Nanobody recognition of a DUF2203 domain-containing protein

A phenylalanine projects from a helix of this bacterial DUF2203 domain-containing protein, offering its aromatic ring to a nanobody. All structures and binding effects described here are computed rather than measured.

Target: MVIVVRDECRKVERVALDALNTAIAAKDSAYNERNQLIAFLARVLAGSGYTVGLGQHDPEDKEWEDDWRNIVYMELPSGQVSWHIHDSELDQFAWLPTYEKPWDGHDTPEKYRRLAKAGI

Starting nanobody: QVQLVESGGGLVQAGGSLRLSCAASGRTLSDHSTGWFRQAPGKEREFVAVVIWSSGKTDYAHSVKGRFTISRDNAKNTVYLQMNSLKPEDTAVYYCAVLVIDSDDGLKLYWGQGTQVTVSS

A model of the two together, with the target as the first chain:
Amino acid sequence: MVIVVRDECRKVERVALDALNTAIAAKDSAYNERNQLIAFLARVLAGSGYTVGLGQHDPEDKEWEDDWRNIVYMELPSGQVSWHIHDSELDQFAWLPTYEKPWDGHDTPEKYRRLAKAGI
Amino acid sequence: QVQLVESGGGLVQAGGSLRLSCAASGRTLSDHSTGWFRQAPGKEREFVAVVIWSSGKTDYAHSVKGRFTISRDNAKNTVYLQMNSLKPEDTAVYYCAVLVIDSDDGLKLYWGQGTQVTVSS
Repeated sequence: MVIVVRDECRKVERVALDALNTAIAAKDSAYNERNQLIAFLARVLAGSGYTVGLGQHDPEDKEWEDDWRNIVYMELPSGQVSWHIHDSELDQFAWLPTYEKPWDGHDTPEKYRRLAKAGI
Repeated sequence: QVQLVESGGGLVQAGGSLRLSCAASGRTLSDHSTGWFRQAPGKEREFVAVVIWSSGKTDYAHSVKGRFTISRDNAKNTVYLQMNSLKPEDTAVYYCAVLVIDSDDGLKLYWGQGTQVTVSS
């Protein structure tokens, strides 16, 4: 009885671990594609004459993880757009000048509305 | 809703040249910023070059600047990457990418299936 129950628990643990590892790999892949998109967009916007820069969140602000404090800012006529960038992805953005403006409170749907209005 | 087909990859000796092509269907490339990315074994896909829709200006990753040239032929709906002075470090799968902005779907990159470039020393 106990051995059979432990074997079923071990199977459930392995299935859960495999699902977690699959989700971690999918999350990593999604972040890589997101960062490629943001890096490409930064190139397009900077080449179109818009201000694009790299800043950091205040390290005293504990709402953000230490390795996510980097922010790519883009200034459009329709408003600011920005994304947090993980420390491990900073090399794709090393060409950007330093830029520090406060986030203006826009949410993700507003971000895409602003991008669509930019005509890029 | 856009299909991208890369071609022109292959094996080349260091110092050699290759020209990659990306033919598009479903959308007119002259209406969208288009570029190239590459992915070496065990590495993340990285930016290589872009041609900007509105201005026609080009930009490049630092590692390829002066050696690679992106261009487009609007009549053929095709973008090219001319790669000169190739180095073993340029070995990768090269991907064409088109940036599309849709107010409903937001921001998307569309990718081709890639073409292998191998630079032997």

Numbering runs sequentially along each chain, without an antibody scheme. The phenylalanine is target Phe40, which lies among Leu37, Leu41 and Val44, with Gln36 and Arg43 alongside. Target Tyr112, Leu115, Ala116 and Ile120 extend this largely nonpolar surface. The nanobody meets it with framework residues and its three binding loops, CDR1 to CDR3. Every change is made to the nanobody's working design, the best so far, and is judged against it.

1. Phenylalanine goes in place of Ser33, a CDR1 residue resting against target Val44. The variant is a poorer predicted binder and is dropped. The model cannot place it reliably on the target, so its contacts are unknown, but the ring may be too large for the space.

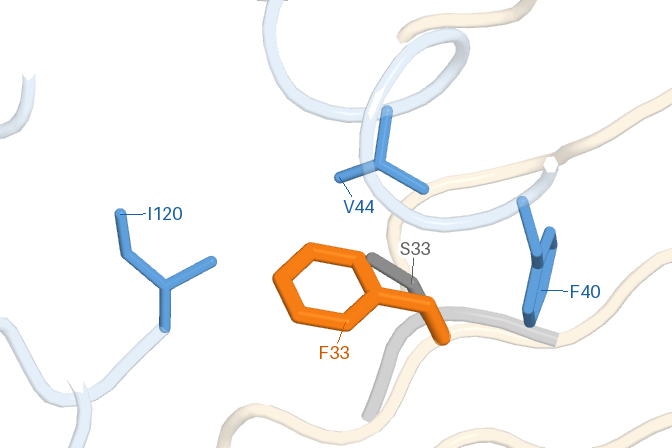
Phenylalanine in place of Ser33 near target Phe40, Val44 and Ile120, with the old side chain gray, the new one orange and target residues blue. Throughout, dashed lines are the polar contacts of just the one model drawn; the text follows the consensus of the predictions, so the two can differ.

2. This variant has alanine in place of Thr34 in CDR1, which grazes target Phe40, and aspartate in place of Leu109 in CDR3, which lies against Leu37 and Phe40. It is far less likely to bind, by the model, and is discarded. No dependable complex emerges. Burying a carboxylate against nonpolar groups is a plausible cost, though the changes are not tested separately.

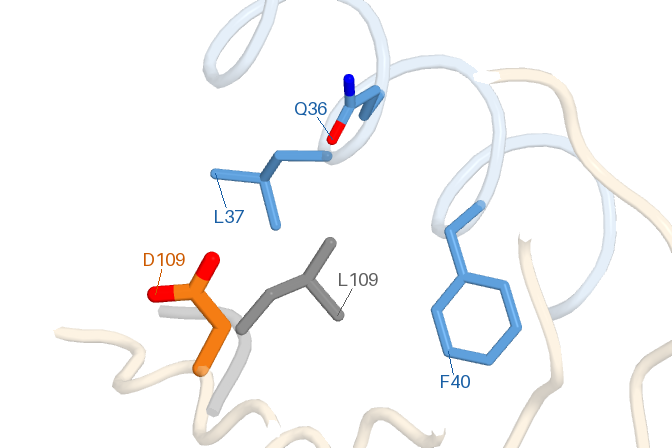
Aspartate in place of Leu109, with target Gln36, Leu37 and Phe40.

3. Leu107 in CDR3 nestles against target Leu37, Leu41 and Tyr112. Lysine in its place is expected to reduce affinity, so leucine stays. The binding geometry becomes uncertain, probably because this hydrophobic patch offers little to compensate a charge for losing its water.

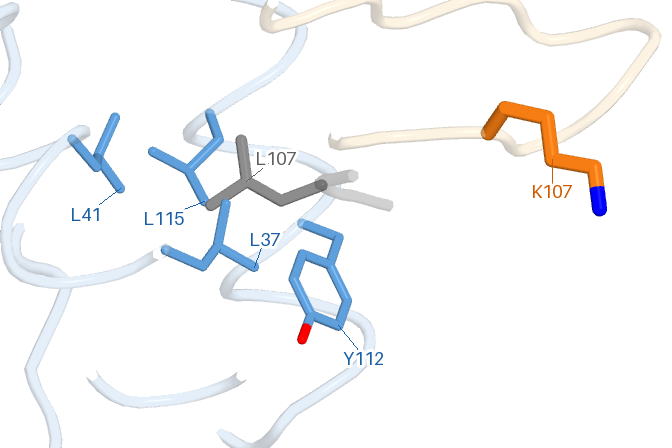
Lysine in place of Leu107, with target Leu37, Leu41, Tyr112 and Leu115.

4. Arginine in place of the same Leu107 comes with glutamate in place of neighboring Lys108, which only brushes target Leu37. The pair makes a much poorer predicted binder and is not kept. Its contacts cannot be read reliably. Charge on the hydrophobic patch is again a suspect, although the charge reversal next door may contribute.

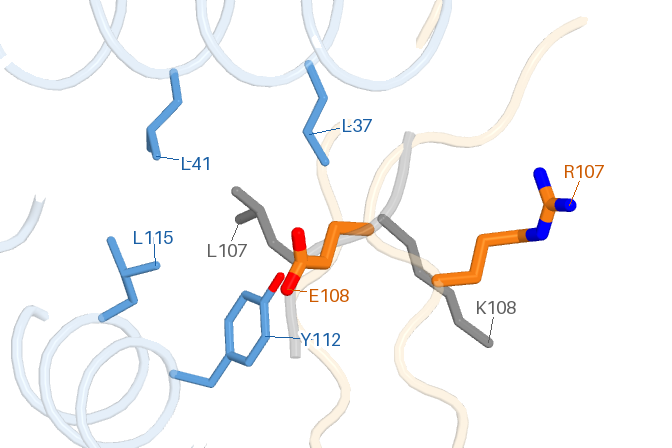
Arginine in place of Leu107 and glutamate in place of Lys108, near target Leu37, Leu41 and Tyr112.

5. Here arginine stands in place of Gly35, a CDR1 residue just reaching target Phe40, and phenylalanine in place of Leu99, which meets Phe40, Leu41 and Val44 from CDR3. By the model, binding is less likely, and neither change is retained. The arrangement of the complex is unclear. Both changes add bulk around the target's ring, and either could crowd it.

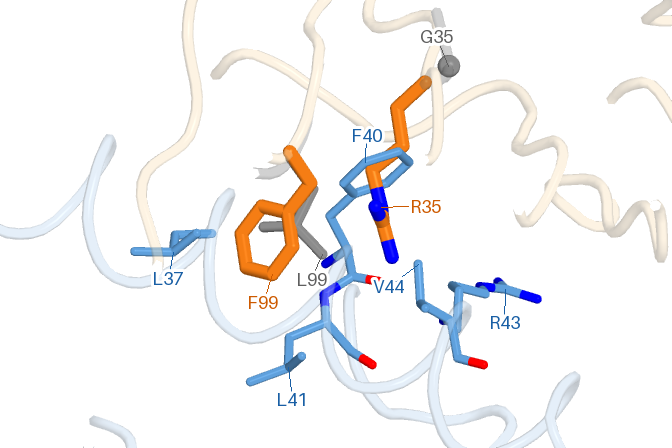
Arginine in place of Gly35 and phenylalanine in place of Leu99, near target Phe40, Leu41 and Val44.

6. Isoleucine in place of Ser33, beside target Val44, is combined with serine in place of Leu109, which covers Leu37 and Phe40. Together they are expected to reduce affinity, and the working design stands. With no trustworthy placement, the cause is open: serine may leave nonpolar surface uncovered, or the branched isoleucine may fit badly.

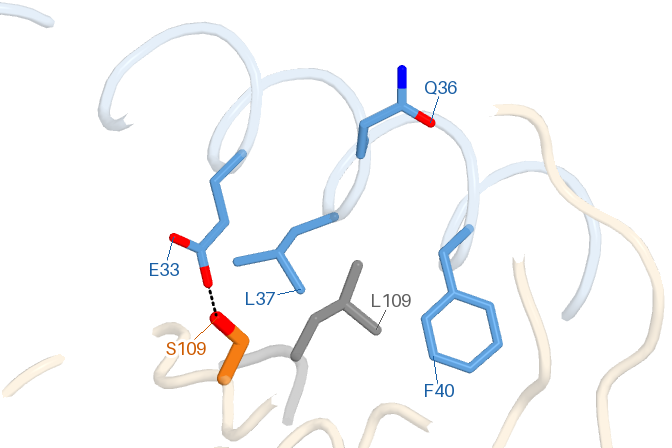
Serine in place of Leu109, with target Glu33, Gln36, Leu37 and Phe40.

7. Lys57 in CDR2 makes only glancing contact with target Gly47. Serine in its place leaves predicted binding about the same and is not adopted. The serine has no lasting partner. Elsewhere, nanobody Trp53 gains contact with target Gly119, and Leu107 with Leu115, while framework packing against Gln36 and Asn32 is partly lost. These shifts may offset each other.

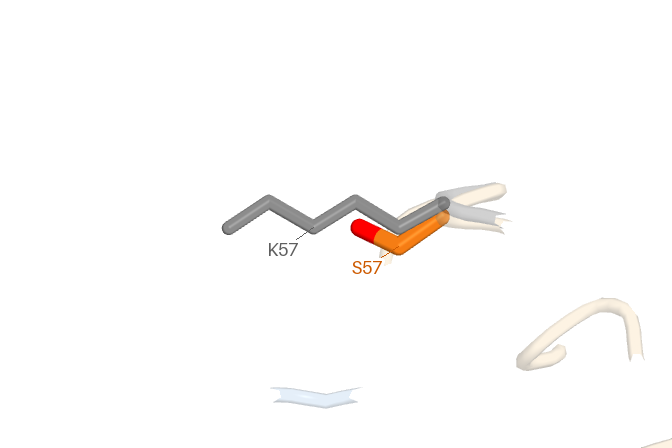
Serine in place of Lys57, with no target residue near enough to be drawn.

8. Methionine is put in place of both Thr34, at the edge of target Phe40, and Val50, a CDR2 residue pressed against that ring. The result is a poorer predicted binder, which is set aside. The model finds no convincing fit. Methionine is nonpolar, but its length at either position may disturb the seat around the ring.

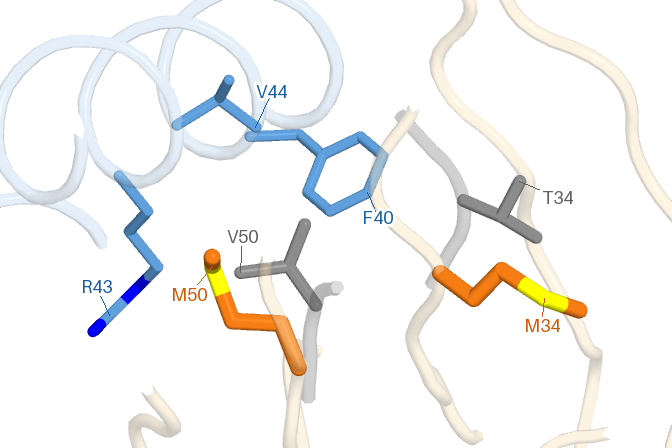
Methionine in place of Thr34 and Val50, near target Phe40, Arg43 and Val44.

9. Asparagine in place of Ser54 in CDR2 accompanies threonine in place of Ser103 in CDR3. The serines lightly touch target Ser48 and Ala116, respectively. This variant is more likely to bind, by the model, and becomes the working design. Neither new residue holds a steady contact with the target, so the contacts do not explain the gain.

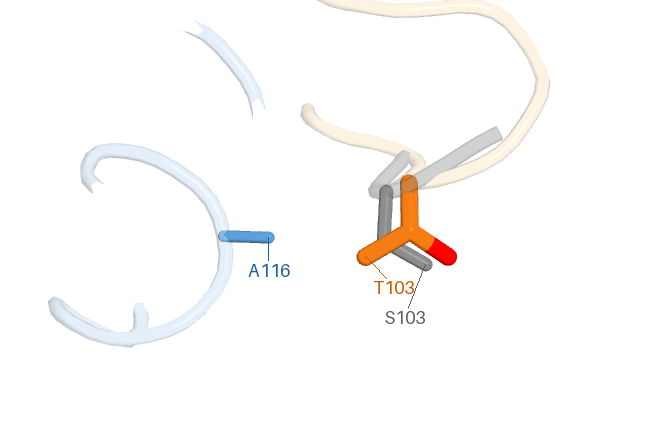
Threonine in place of Ser103, with target Ala116.

10. CDR3 receives phenylalanine in place of Leu107, now against target Leu37 and Tyr112, and proline in place of Leu109, against Leu37 and Phe40. A large reduction in affinity is expected, and both leucines remain. No well-defined complex is found. The ring may be oversized, or proline may distort the backbone at position 109.

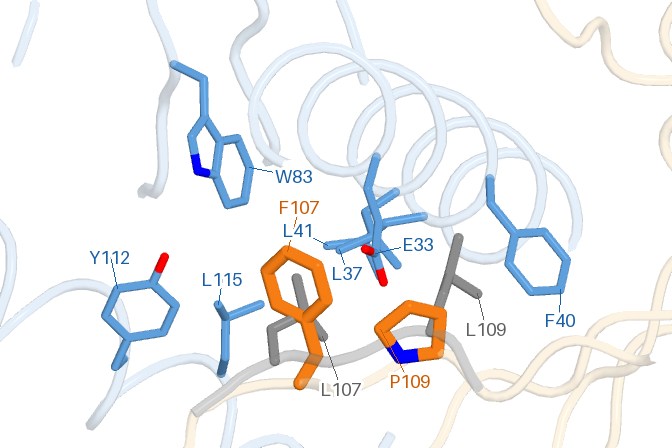
Phenylalanine in place of Leu107 and proline in place of Leu109, near target Leu37, Phe40, Leu41 and Tyr112.

11. Tyrosine is introduced in place of Thr34, which skims target Phe40, and in place of Asp59, the CDR2 residue forming a salt bridge with target Arg43. The variant is a far poorer predicted binder and goes no further. Its position on the target is unresolved. Tyrosine cannot preserve the ion pair, a likely loss, but added bulk at position 34 could also matter.

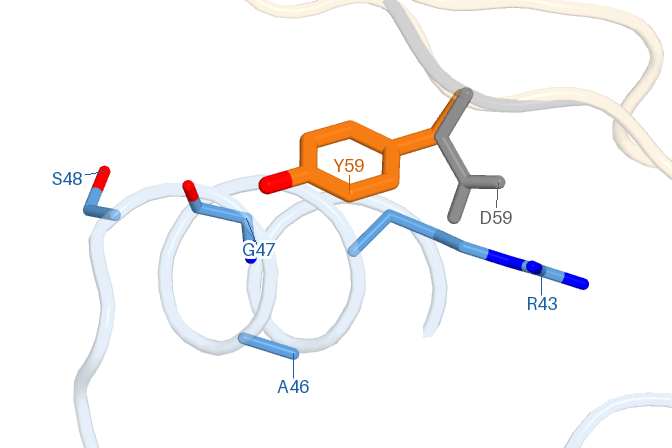
Tyrosine in place of Asp59, with target Arg43, Ala46, Gly47 and Ser48.

12. Ile101 in CDR3 leans on target Leu115 and Ile120. Phenylalanine in its place is expected to enhance affinity and enters the working design. The ring lies against Leu115 and Ala116, and nanobody Leu109 picks up target Gln36. This part of the site seems to have room for a broad hydrophobic side chain.

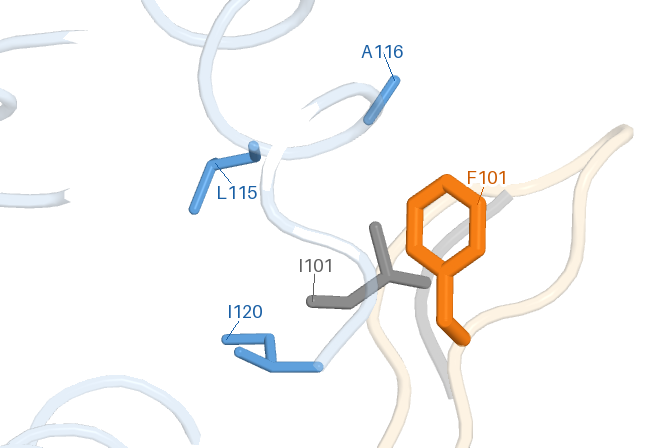
Phenylalanine in place of Ile101, with target Leu115, Ala116 and Ile120.

13. Threonine in place of Ser33 adds a methyl group to the residue touching target Val44. The model rates binding much less likely, and serine is retained. The variant has no reliable orientation on the target. Since the hydroxyl survives, branching close to the backbone may be the difficulty.

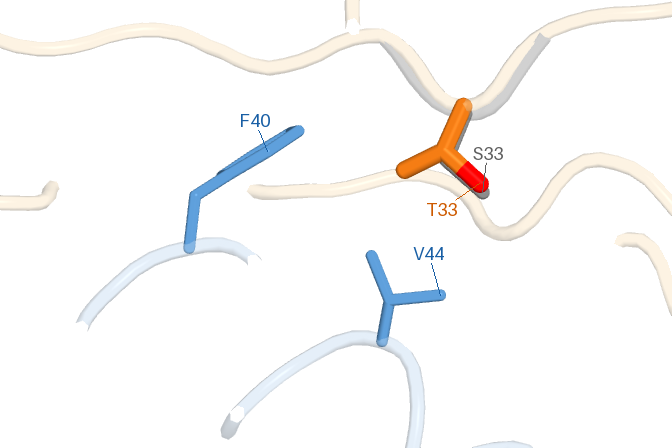
Threonine in place of Ser33, with target Phe40 and Val44.

14. Alanine in place of Ser33 removes the hydroxyl beside target Val44. This makes a far poorer predicted binder, again without an interpretable complex, and is rejected. Crowding cannot account for a smaller residue faring badly, which suggests that a polar group here is useful, perhaps in shaping the loop.

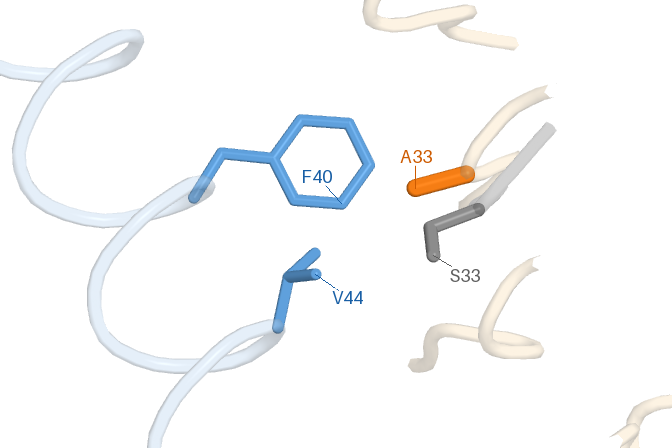
Alanine in place of Ser33, with target Phe40 and Val44.

15. Asparagine goes in place of Leu107, currently in contact with target Leu37 and Leu41. It is expected to reduce affinity sharply and is not carried forward. Although the new contacts are uncertain, asparagine is close to leucine in size, so the likely problem is a polar amide facing hydrocarbon.

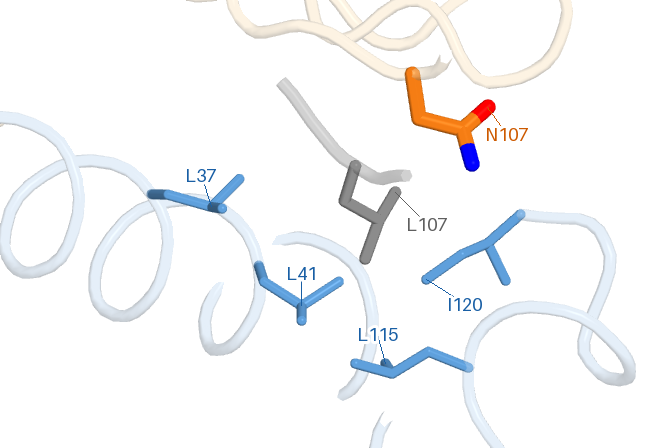
Asparagine in place of Leu107, with target Leu37, Leu41, Leu115 and Ile120.

16. Proline in place of Leu107 sets a small ring where leucine meets target Leu37 and Leu41. The variant is a better predicted binder and takes over as the working design. Proline touches both target leucines as well as Tyr112 and Leu115, while nanobody Leu99 gains Leu41 and Phe101 gains Ile120. Compact and nonpolar, it probably suits the patch and may also steady CDR3.

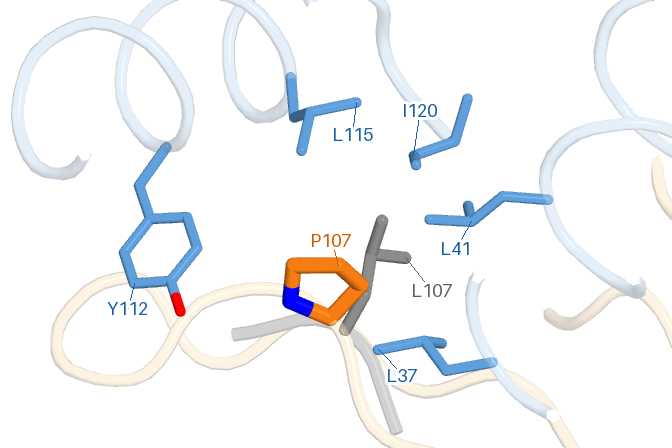
Proline in place of Leu107, with target Leu37, Leu41, Tyr112, Leu115 and Ile120.

17. Asparagine in place of Ser33, next to target Val44, is paired with isoleucine in place of Phe101, which contacts Leu115, Ala116 and Ile120. By the model, the variant is more likely to bind, and both changes are kept. Asn33 reaches Phe40 as well as Val44, and the restored isoleucine keeps the ring's partners. Asparagine may help by extending contact while remaining polar and unbranched near the backbone, but neither change can be credited alone.

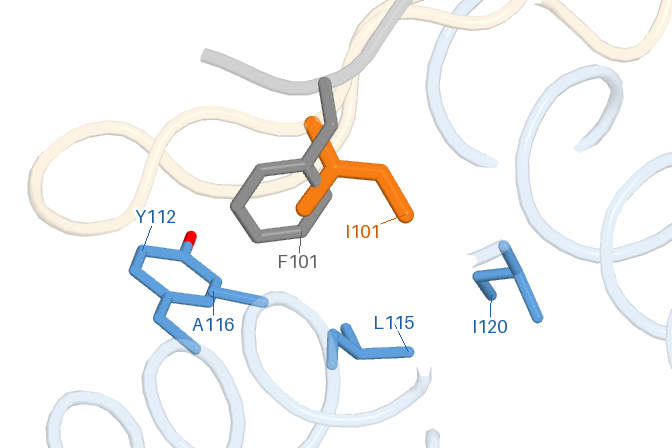
Isoleucine in place of Phe101, with target Tyr112, Leu115, Ala116 and Ile120.

Variant 17 is the best design overall, a far better predicted binder than the starting nanobody, with a confidently modelled interface. It differs from the start by Asn33, Asn54, Thr103 and Pro107.

Final nanobody: QVQLVESGGGLVQAGGSLRLSCAASGRTLSDHNTGWFRQAPGKEREFVAVVIWNSGKTDYAHSVKGRFTISRDNAKNTVYLQMNSLKPEDTAVYYCAVLVIDTDDGPKLYWGQGTQVTVSS

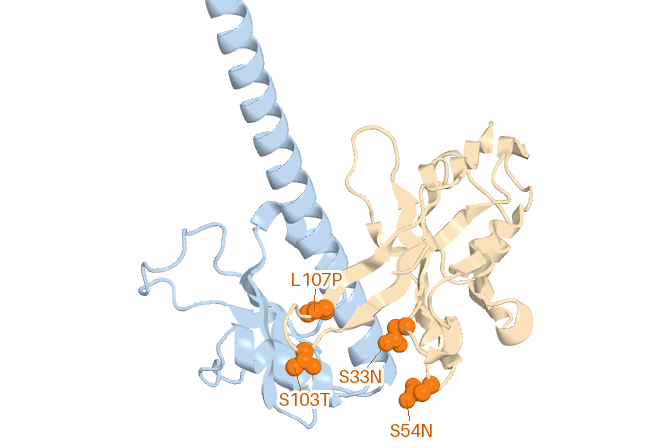
The final complex, with the target pale blue, the nanobody pale orange and side chains that differ from the start as orange spheres.

The predictions favor a close, mostly nonpolar seat for target Phe40, built from nanobody Phe37, Phe47, Val50, Leu99 and Leu109. Position 107 needs a compact nonpolar residue against target Leu37, Leu41, Tyr112 and Leu115, with proline preferred to leucine. Position 101 accepts isoleucine or phenylalanine against Leu115, Ala116 and Ile120. Position 33, beside target Val44, is selective, doing best with serine or, in the final combination, asparagine. At the rim, the final model has nanobody Asp59 paired with target Arg43, and hydrogen bonds from the Tyr60 backbone to Arg43 and from Trp53 to the backbone of target Gly119.

The predictions argue against charged or polar residues at position 107, and against alanine, threonine or phenylalanine at position 33. On the weaker evidence of paired changes, they also discourage adding bulk around target Phe40, replacing nanobody Leu109 and giving up the salt bridge to target Arg43.